# Mutations in a nanobody designed against a DUF35 domain-containing protein

The target was a DUF35 domain-containing protein from Micrococcaceae, and the sequence used may represent a single domain of it.

Target sequence: MTSTASCTNTGIYRIIPSANGSFPLLPDSPRGSDATPLVRLSSTHLKNDPPTVDLSVALFEVSSPASKDFPGLALGQEATFDGYTIRITSICEGEVRFDLVQQPG

Starting nanobody (VHH) sequence: QVQLQESGGGLVQPGGSLRLSCAASGRIFRKDLSSWFRQAPGKEREFVAVATWGGGSAFYADSVQGRFTVSRDDAKNTVYLQMNSLKPEDTAVYYCAIQQQVSPYDSYTYWGQGTQVTVSS

Predicted complex (target, then binder):
């Protein structure tokens, strides 16, 4: 069973499973914070119809750690956190890709 | 080049504590990511924790949240993983890693050699 329609192999940012130590970094916020947003792949659900991924976006360098979970994102769906919007562009076995479609500033 | 050496692994009873160290050499920047992974026999390596090299908050895998804490000693260029309330399922080889950006969209990861943690009665 494959979900080849969602595995487009397009998208400028690439996340591979955490086993390979990859955490894409989004551009720094211009709002006077040194926060660097990090995207983490929590799970890939290739058997869902449509296939989905669970991502989180985390901000470092704040007085309290801040993050937001985005469960169940399918191809073309967007996640928005703190002025950043990413769009899922590919869900493959072992690799997820996304574009950054909006950023602060 | 970044070089990493883990230490502090060993045999410990369930409920016990252990602190792992990751001594780093080479050029590391404050926004580089330091992270911990583990691999149990017959399983894929899995994410444990990540933080920026320069400090700040860390984020943890659900399975270790509340039990493991990352800290750092700037003077020794070393990061630590404090592991409390250890369980047999925490048995694994633990690796530290440093991720550096090579472009706005991509990164390179340096790995240590690993240190064995065994949680057993």
């Amino acid at each position: 069973m494959t979900s080849t329609a969602s595995c487009t192999n397009t998208g400028i940012y690439r996340i591979i499973p955490s086993a390979n130590g990859s955490f894409p970094l989004l551009p720094d916020s211009p709002r006077g914070s040194d926060a660097t947003p990090l995207v983490r792949l929590s799970s890939t659900h290739l058997k869902n119809d449509p296939p989905t991924v669970d991502l989180s976006v985390a901000l470092f360098e704040v007085s309290s750690p801040a993050s937001k979970d985005f469960p169940g994102l399918a191809l073309g769906q967007e996640a928005t956190f703190d002025g950043y919007t990413i769009r899922i562009t590919s869900i493959c076995e072992g690799e997820v890709r996304f574009d950054l479609v909006q950023q602060p500033g | 080049q970044v070089q990493l050496q883990e230490s502090g692994g060993g045999l410990v009873q369930p409920g016990g504590s252990l602190r792992l160290s990751c001594a780093a050499s080479g050029r590391i920047f404050r926004k580089d990511l330091s992270s911990w992974f583990r691999q149990a026999p017959g399983k894929e390596r899995e994410f444990v924790a990540v933080a920026t090299w320069g400090g700040g908050s860390a984020f943890y895998a659900d399975s270790v949240q509340g039990r493991f804490t990352v800290s750092r000693d700037d003077a020794k260029n070393t990061v630590y993983l404090q592991m409390n309330s250890l369980k047999p399922e925490d048995t694994a080889v633990y690796y530290c890693a440093i991720q550096q950006q090579v472009s706005p969209y991509d990164s390179y990861t340096y790995w240590g050699q690993g240190t064995q943690v065994t949680v057993s009665s």

The site on the target combined strand residues, including Ile12, Tyr13, Leu38, Arg40 and Ala58, with loop residues, including Ala19 to Phe23, Leu25 and Phe60. Numbering is sequential along each chain and follows no antibody scheme. All structures and binding effects described here were computed and would need to be confirmed by experiment. Each step was made on the running best, initially the starting design, and compared with it.

## Step 1: methionine in place of Leu33

With methionine in place of Leu33 in CDR1, the design scored far below the running best. Leucine had packed against the target's Phe23, Leu25 and Leu38, whereas the mutant could not be placed reliably on the target. Both side chains are hydrophobic, so this patch may need the compact, branched shape of leucine. Leu33 stayed.

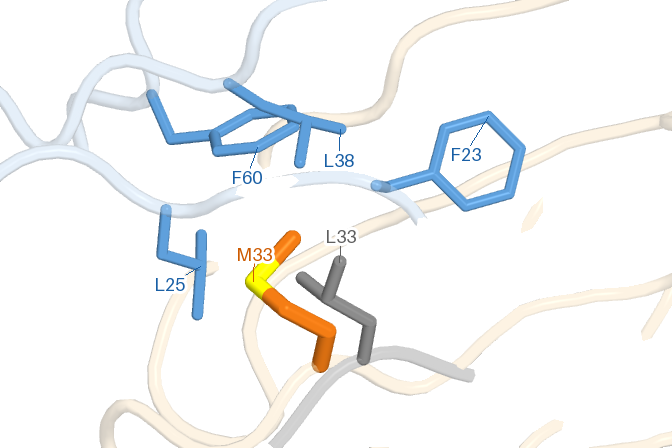
Methionine in place of Leu33 with target Phe23, Leu25, Leu38 and Phe60; close-ups show the old side chain in gray, the new one in orange and target residues in blue. Only one of the repeated predictions is pictured each time, with dashes for its possible hydrogen bonds; some don't hold up in repeat predictions, and the text doesn't count them.

## Step 2: arginine in place of Gln101

Arginine in place of Gln101 in CDR3 scored above the running best. Glutamine had only rested against the target's Leu25. Arginine kept that contact and added hydrogen bonds to the backbone of Leu25 and Leu26, probably because its long chain could lie along the leucine while delivering donors to backbone carbonyls. Elsewhere, the binder's Gln99 gained contact with target Ser22, and its Thr52 lost a hydrogen bond to target Glu61. Arg101 was carried forward.

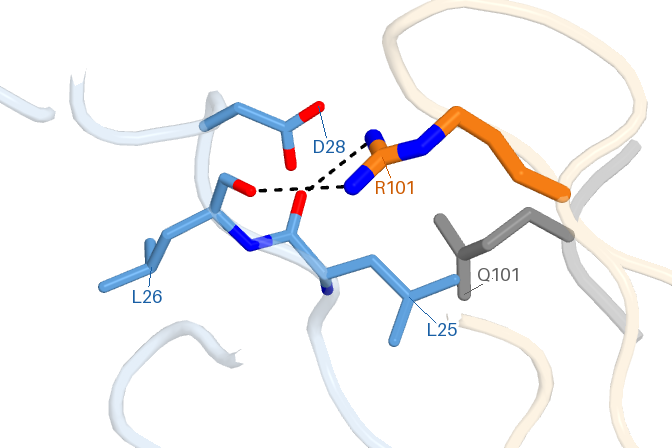
Arginine in place of Gln101, with target Leu25, Leu26 and Asp28.

## Step 3: glycine in place of Ser103 and leucine in place of Tyr105

Two CDR3 mutations, glycine in place of Ser103 and leucine in place of Tyr105, together scored above the running best. Position 103 made no lasting contact with the target in either form, and leucine met the same target residues as tyrosine, Ile12 and Tyr13. The contacts therefore did not explain the gain. Glycine may have eased a turn, or leucine may have fitted more closely, but their effects were not separated. Both were kept.

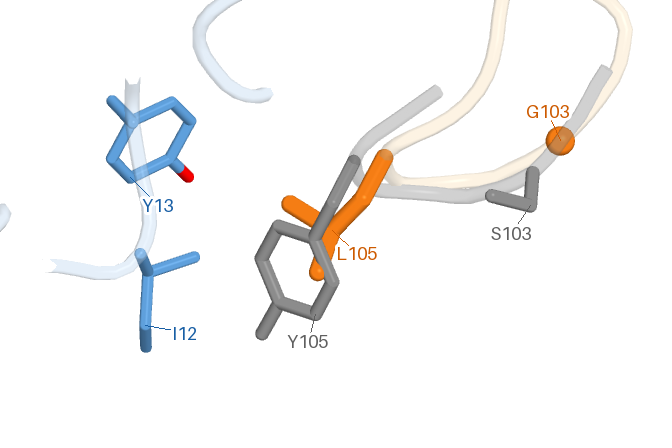
Leucine in place of Tyr105 and glycine in place of Ser103, with target Ile12 and Tyr13.

## Step 4: glutamine in place of Arg101 and tyrosine in place of Leu105

Putting glutamine in place of Arg101 and tyrosine in place of Leu105 gave a design that scored far below the running best. Tyrosine still packed against target Ile12 and Tyr13, but glutamine only grazed Leu25 and made no hydrogen bond to Leu26. In CDR1, the binder's Arg30 and Lys31 both lost contact with target Asp34. These reversions left Gly103 as the only difference from the start, suggesting that glycine alone could not sustain the earlier gains. Neither was adopted.

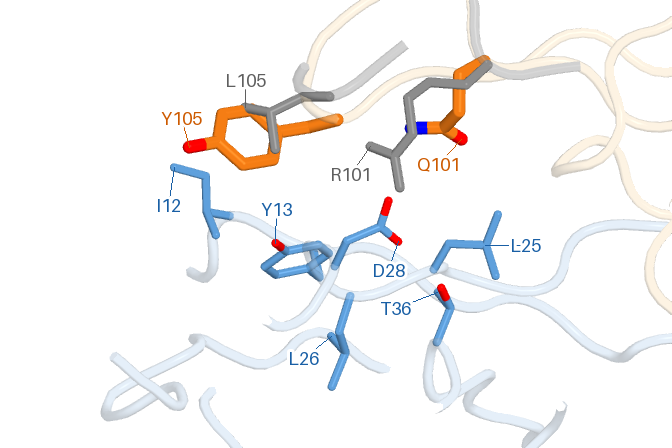
Tyrosine in place of Leu105 and glutamine in place of Arg101, with target Ile12, Tyr13, Leu25, Leu26, Asp28 and Thr36.

## Step 5: glutamine in place of Lys31

The design with glutamine in place of Lys31 in CDR1 scored below the running best. Lysine had formed a salt bridge with target Asp28, hydrogen-bonded to the backbone of Ser33 and lain against Ser33 and Asp34. The shorter, neutral glutamine retained only a faint contact with Asp34. This acidic loop appeared to favor a positive charge, and Lys31 was retained.

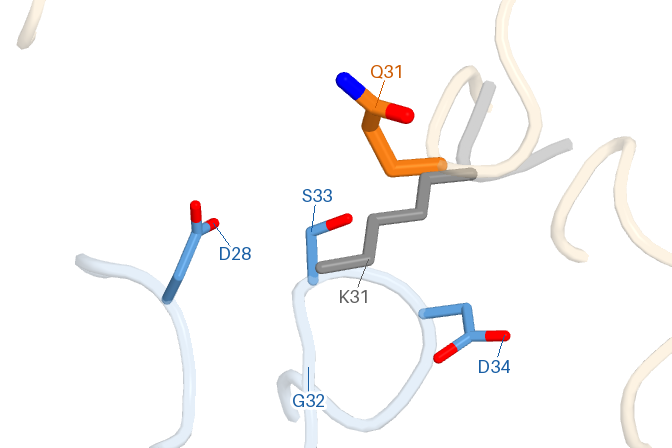
Glutamine in place of Lys31, with target Asp28, Gly32, Ser33 and Asp34.

## Step 6: asparagine in place of Asp106

Asparagine in place of Asp106 in CDR3 scored about level with the running best. Aspartate had formed a salt bridge with target Arg14 in the starting design, but by now it merely brushed Leu25. Asparagine, similar in size but uncharged, made no persistent contact. The charge seemed to matter little, and Asp106 remained.

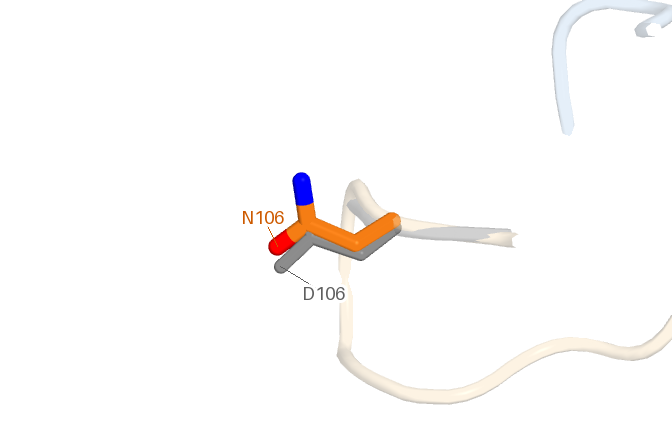
Asparagine in place of Asp106, with no target residue near enough to be drawn.

## Step 7: tyrosine in place of Phe59 and asparagine in place of Gln99

Tyrosine in place of Phe59 in CDR2, combined with asparagine in place of Gln99 in CDR3, scored far below the running best. Tyrosine preserved the packing against target Ala58 and Ser67. Glutamine had lain against target Ser22 and Phe23 and hydrogen-bonded to the Phe23 backbone, but asparagine, one carbon shorter, lost that bond and only skimmed Gly21 and Phe23. The binder's Val50 also lost contact with Phe23. The contacts pointed toward position 99, although this pair alone could not establish the cause. Both mutations were discarded.

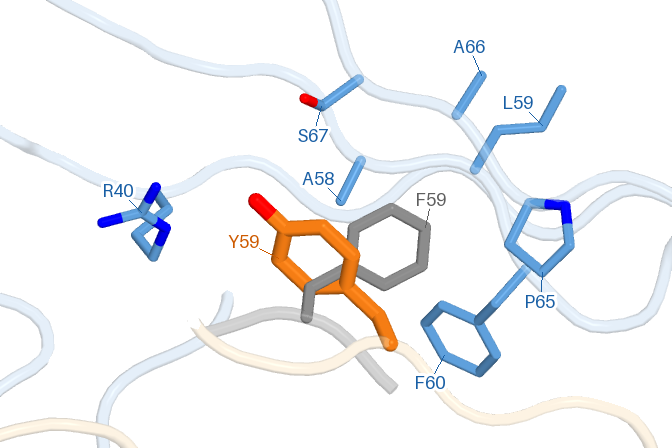
Tyrosine in place of Phe59, with target Arg40, Ala58, Phe60, Ser67 and neighboring residues.

## Step 8: tryptophan in place of Leu105

With tryptophan in place of Leu105 in CDR3, the design scored below the running best. Leucine had touched both Ile12 and Tyr13 of the target, while the larger indole ring met only Ile12. The binder's Lys31 also lost its packing against target Asp34. Extra bulk apparently fitted this strand surface less well, and Leu105 was kept.

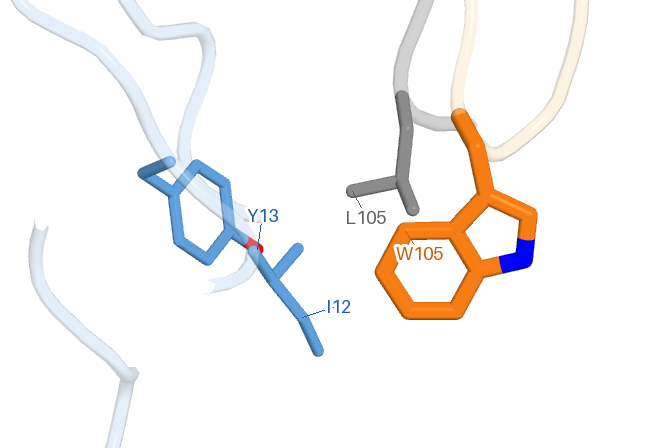
Tryptophan in place of Leu105, with target Ile12 and Tyr13.

## Step 9: phenylalanine in place of Val50

Phenylalanine in place of Val50 in CDR2 scored far below the running best. Valine had sat against target Phe23 and Leu38, the same pair contacted by the binder's Leu33. No dependable binding arrangement was predicted for the mutant, possibly because this tightly packed region had no room for a ring. Val50 stayed.

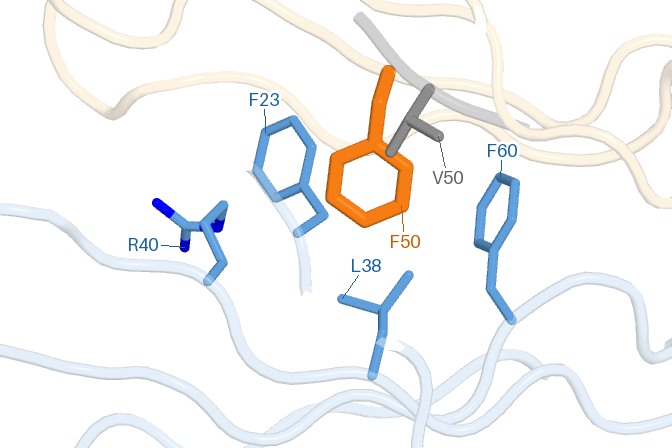
Phenylalanine in place of Val50, with target Phe23, Leu38, Arg40 and Phe60.

## Step 10: tyrosine in place of Phe59

On its own, tyrosine in place of Phe59 in CDR2 scored much the same as the running best. The ring still lay against target Ala58 and Ser67, and the residue added packing against Arg40 and hydrogen bonds to Arg40 and Ser56. These bonds may only have compensated for those the polar groups would otherwise make with water. The result implicated Asn99 as the likely cause of the drop in step 7. Phe59 was retained.

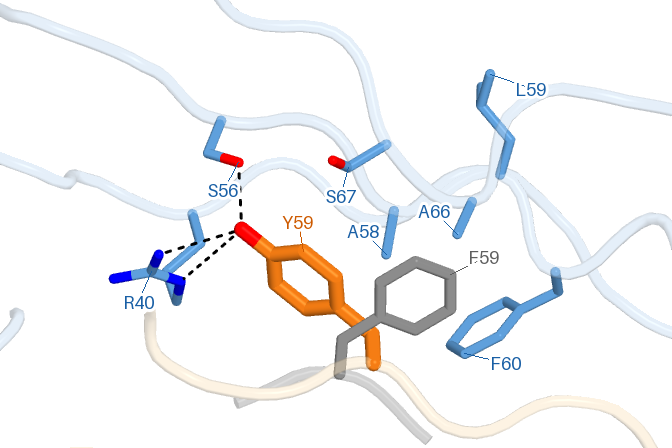
Tyrosine in place of Phe59, with target Arg40, Ser56, Ala58, Ser67 and neighboring residues.

## Step 11: arginine in place of Gln99

The mutant with arginine in place of Gln99 in CDR3 scored far below the running best. Glutamine had fitted against target Ser22 and Phe23 and bonded to the Phe23 backbone, whereas arginine left the complex without a well-defined arrangement. With both a shorter amide and a longer, charged side chain faring poorly, the position seemed to need the reach and neutrality of glutamine. Gln99 remained.

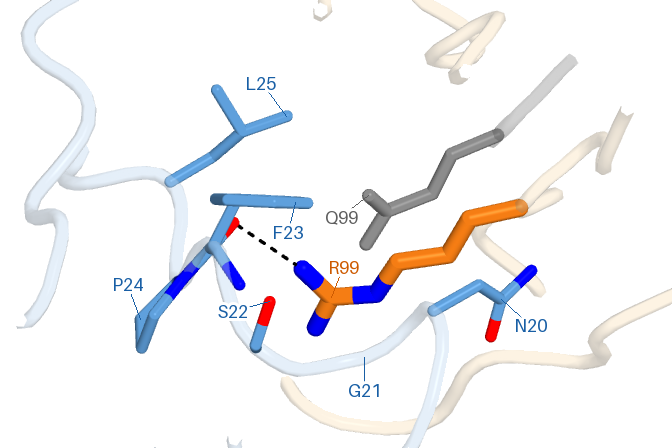
Arginine in place of Gln99, with target residues Asn20 to Leu25.

## Step 12: phenylalanine in place of Asp106

Placing phenylalanine in place of Asp106 in CDR3 yielded a design that scored far below the running best. Aspartate had only grazed target Leu25, and phenylalanine found no stable partner, so the contacts did not account for the drop. Since asparagine had been tolerated, a large hydrophobic ring may have disturbed the loop's conformation. The mutation was not kept.

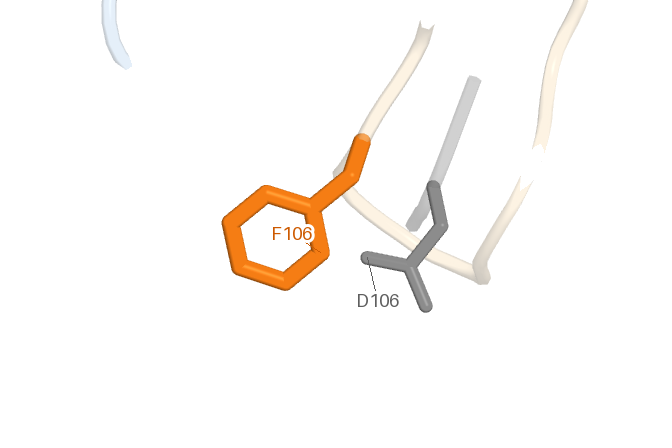
Phenylalanine in place of Asp106, with no target residue within drawing range.

## Step 13: leucine in place of Phe59 and asparagine in place of Gln99

Together, leucine in place of Phe59 in CDR2 and asparagine in place of Gln99 in CDR3 scored far below the running best. Leucine kept contact with target Ala58 and exchanged Ser67 for Phe60. Asparagine packed against target Phe23 but again lacked the backbone hydrogen bond, and the binder's Thr109 lost its bond to target Ser22. This was consistent with asparagine being too short, although the effect of leucine was not isolated. Neither mutation was carried forward.

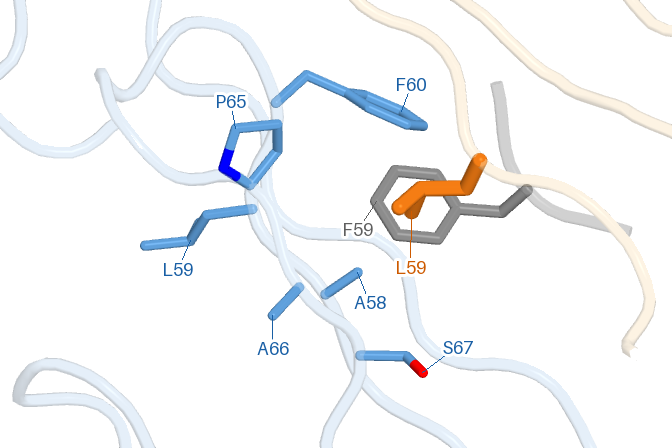
Leucine in place of Phe59, with target Ala58, Phe60, Ser67 and neighboring residues.

## Step 14: leucine in place of Arg101

Leucine in place of Arg101 in CDR3 scored far below the running best. Arginine had packed against target Leu25 and bonded to the Leu26 backbone, while leucine, shorter and without a side-chain donor, held neither contact. As in step 4, the binder's Arg30 and Lys31 lost contact with target Asp34, suggesting that arginine also helped to seat CDR1. Arg101 stayed.

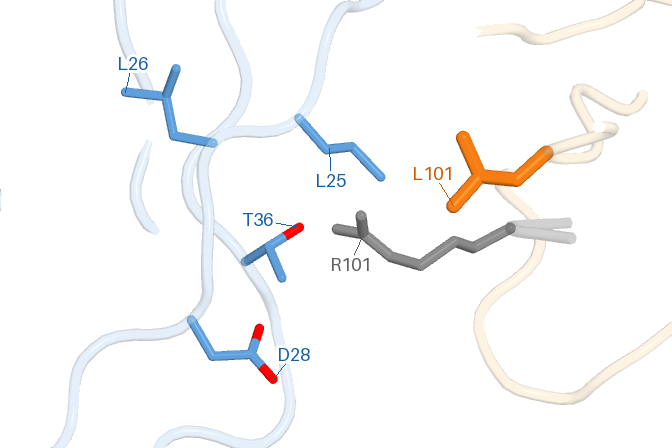
Leucine in place of Arg101, with target Leu25, Leu26, Asp28 and Thr36.

## Step 15: tyrosine in place of Ser107

With tyrosine in place of Ser107 in CDR3, the design scored far below the running best. Serine had only lightly touched target Ser22 and Leu25. Tyrosine packed against Pro24 and hydrogen-bonded to the Leu25 backbone, but the binder's Gln99 and Arg101 lost their packing against Ser22 and Leu25, respectively. The ring may have crowded out more useful neighbors, and Ser107 was retained.

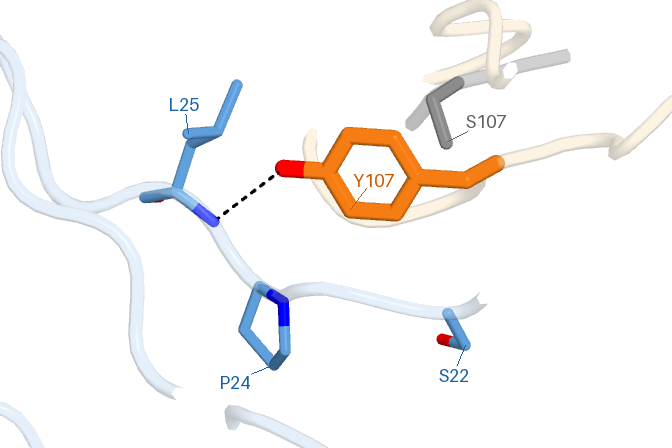
Tyrosine in place of Ser107, with target Ser22, Pro24 and Leu25.

## Step 16: tryptophan in place of Thr52

Tryptophan in place of Thr52 in CDR2 scored above the running best. Threonine had reached only target Phe60. Tryptophan extended across Asp34, Thr36, Leu38 and Phe60 and hydrogen-bonded to the Thr36 backbone, so it probably filled vacant space while satisfying its ring NH. The backbone of the binder's Gly56 gained a bond to target Glu61, although the binder's Lys31 and Thr109 lost contacts with target Asp34 and Ser22, respectively. Trp52 was carried forward.

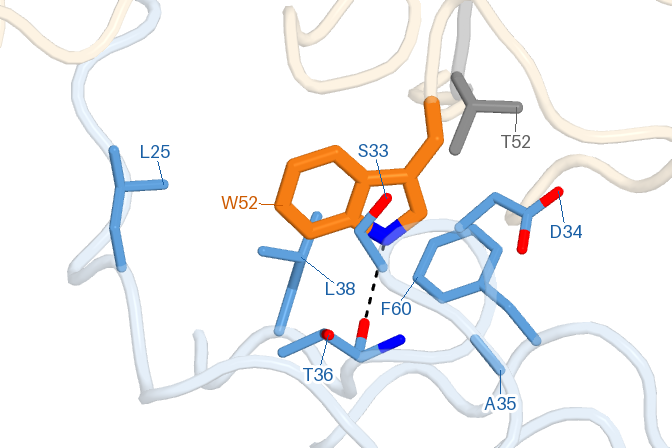
Tryptophan in place of Thr52, with target Asp34, Thr36, Leu38, Phe60 and neighboring residues.

## Step 17: tryptophan in place of Thr109

The design carrying tryptophan in place of Thr109 in CDR3 scored far below the running best. Threonine had packed against target Gly21 and hydrogen-bonded to its backbone, whereas tryptophan made only glancing contact. The nanobody shifted on the target, gaining some contacts but separating its Phe37 from target Gly21 and its Trp52 from target Asp34. The indole was probably too large for so close an approach to the backbone. Thr109 remained.

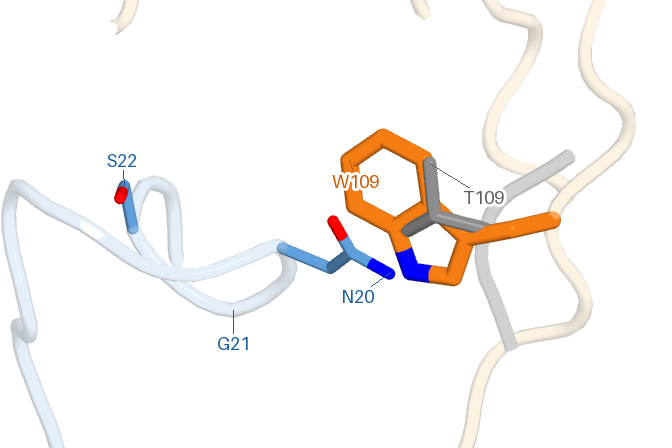
Tryptophan in place of Thr109, with target Asn20, Gly21 and Ser22.

## The final design

The best design overall came from step 16 and carried Trp52, Arg101, Gly103 and Leu105. It scored far above the starting design, and its interface was predicted with confidence.

Final nanobody sequence: QVQLQESGGGLVQPGGSLRLSCAASGRIFRKDLSSWFRQAPGKEREFVAVAWWGGGSAFYADSVQGRFTVSRDDAKNTVYLQMNSLKPEDTAVYYCAIQQRVGPLDSYTYWGQGTQVTVSS

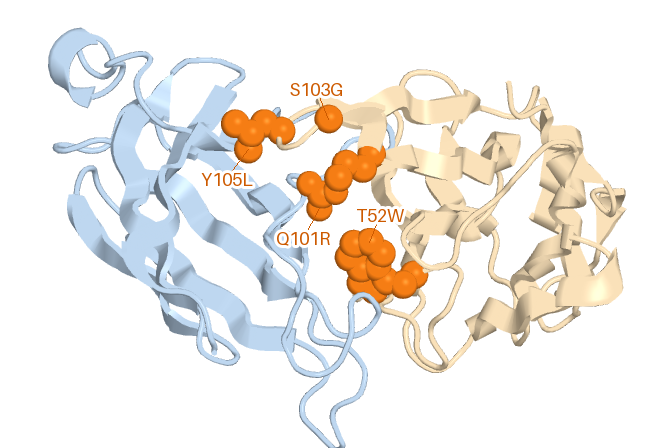
The whole final complex, with the target in pale blue, the binder in pale orange and side chains that differ from the start as orange spheres.

## What the target wants from a binder

The predictions favored a closely fitted hydrophobic center, with the binder's Leu33 and Val50 against target Phe23 and Leu38, and its framework residues Phe37 and Phe47 also against Phe23. Beside this center, tryptophan at binder position 52 spanned target Thr36, Leu38 and Phe60. Phenylalanine or tyrosine served equally at binder position 59, and leucine suited position 105 against target Ile12 and Tyr13.

They also favored polar side chains of the right length to reach the target's loop backbone: Thr109 to target Gly21, Gln99 to target Phe23 and Arg101 to target Leu26. In CDR1, the positive Lys31 and Arg30 complemented target Asp28 and Asp34.

The predictions argued against methionine at binder position 33, removing the charge at 31, replacing Gln99 or Arg101 with the alternatives tried, and introducing large rings at 50, 106, 107 or 109 or tryptophan at 105. Added bulk was favored only at position 52, where it extended the interface with little disturbance to its neighbors.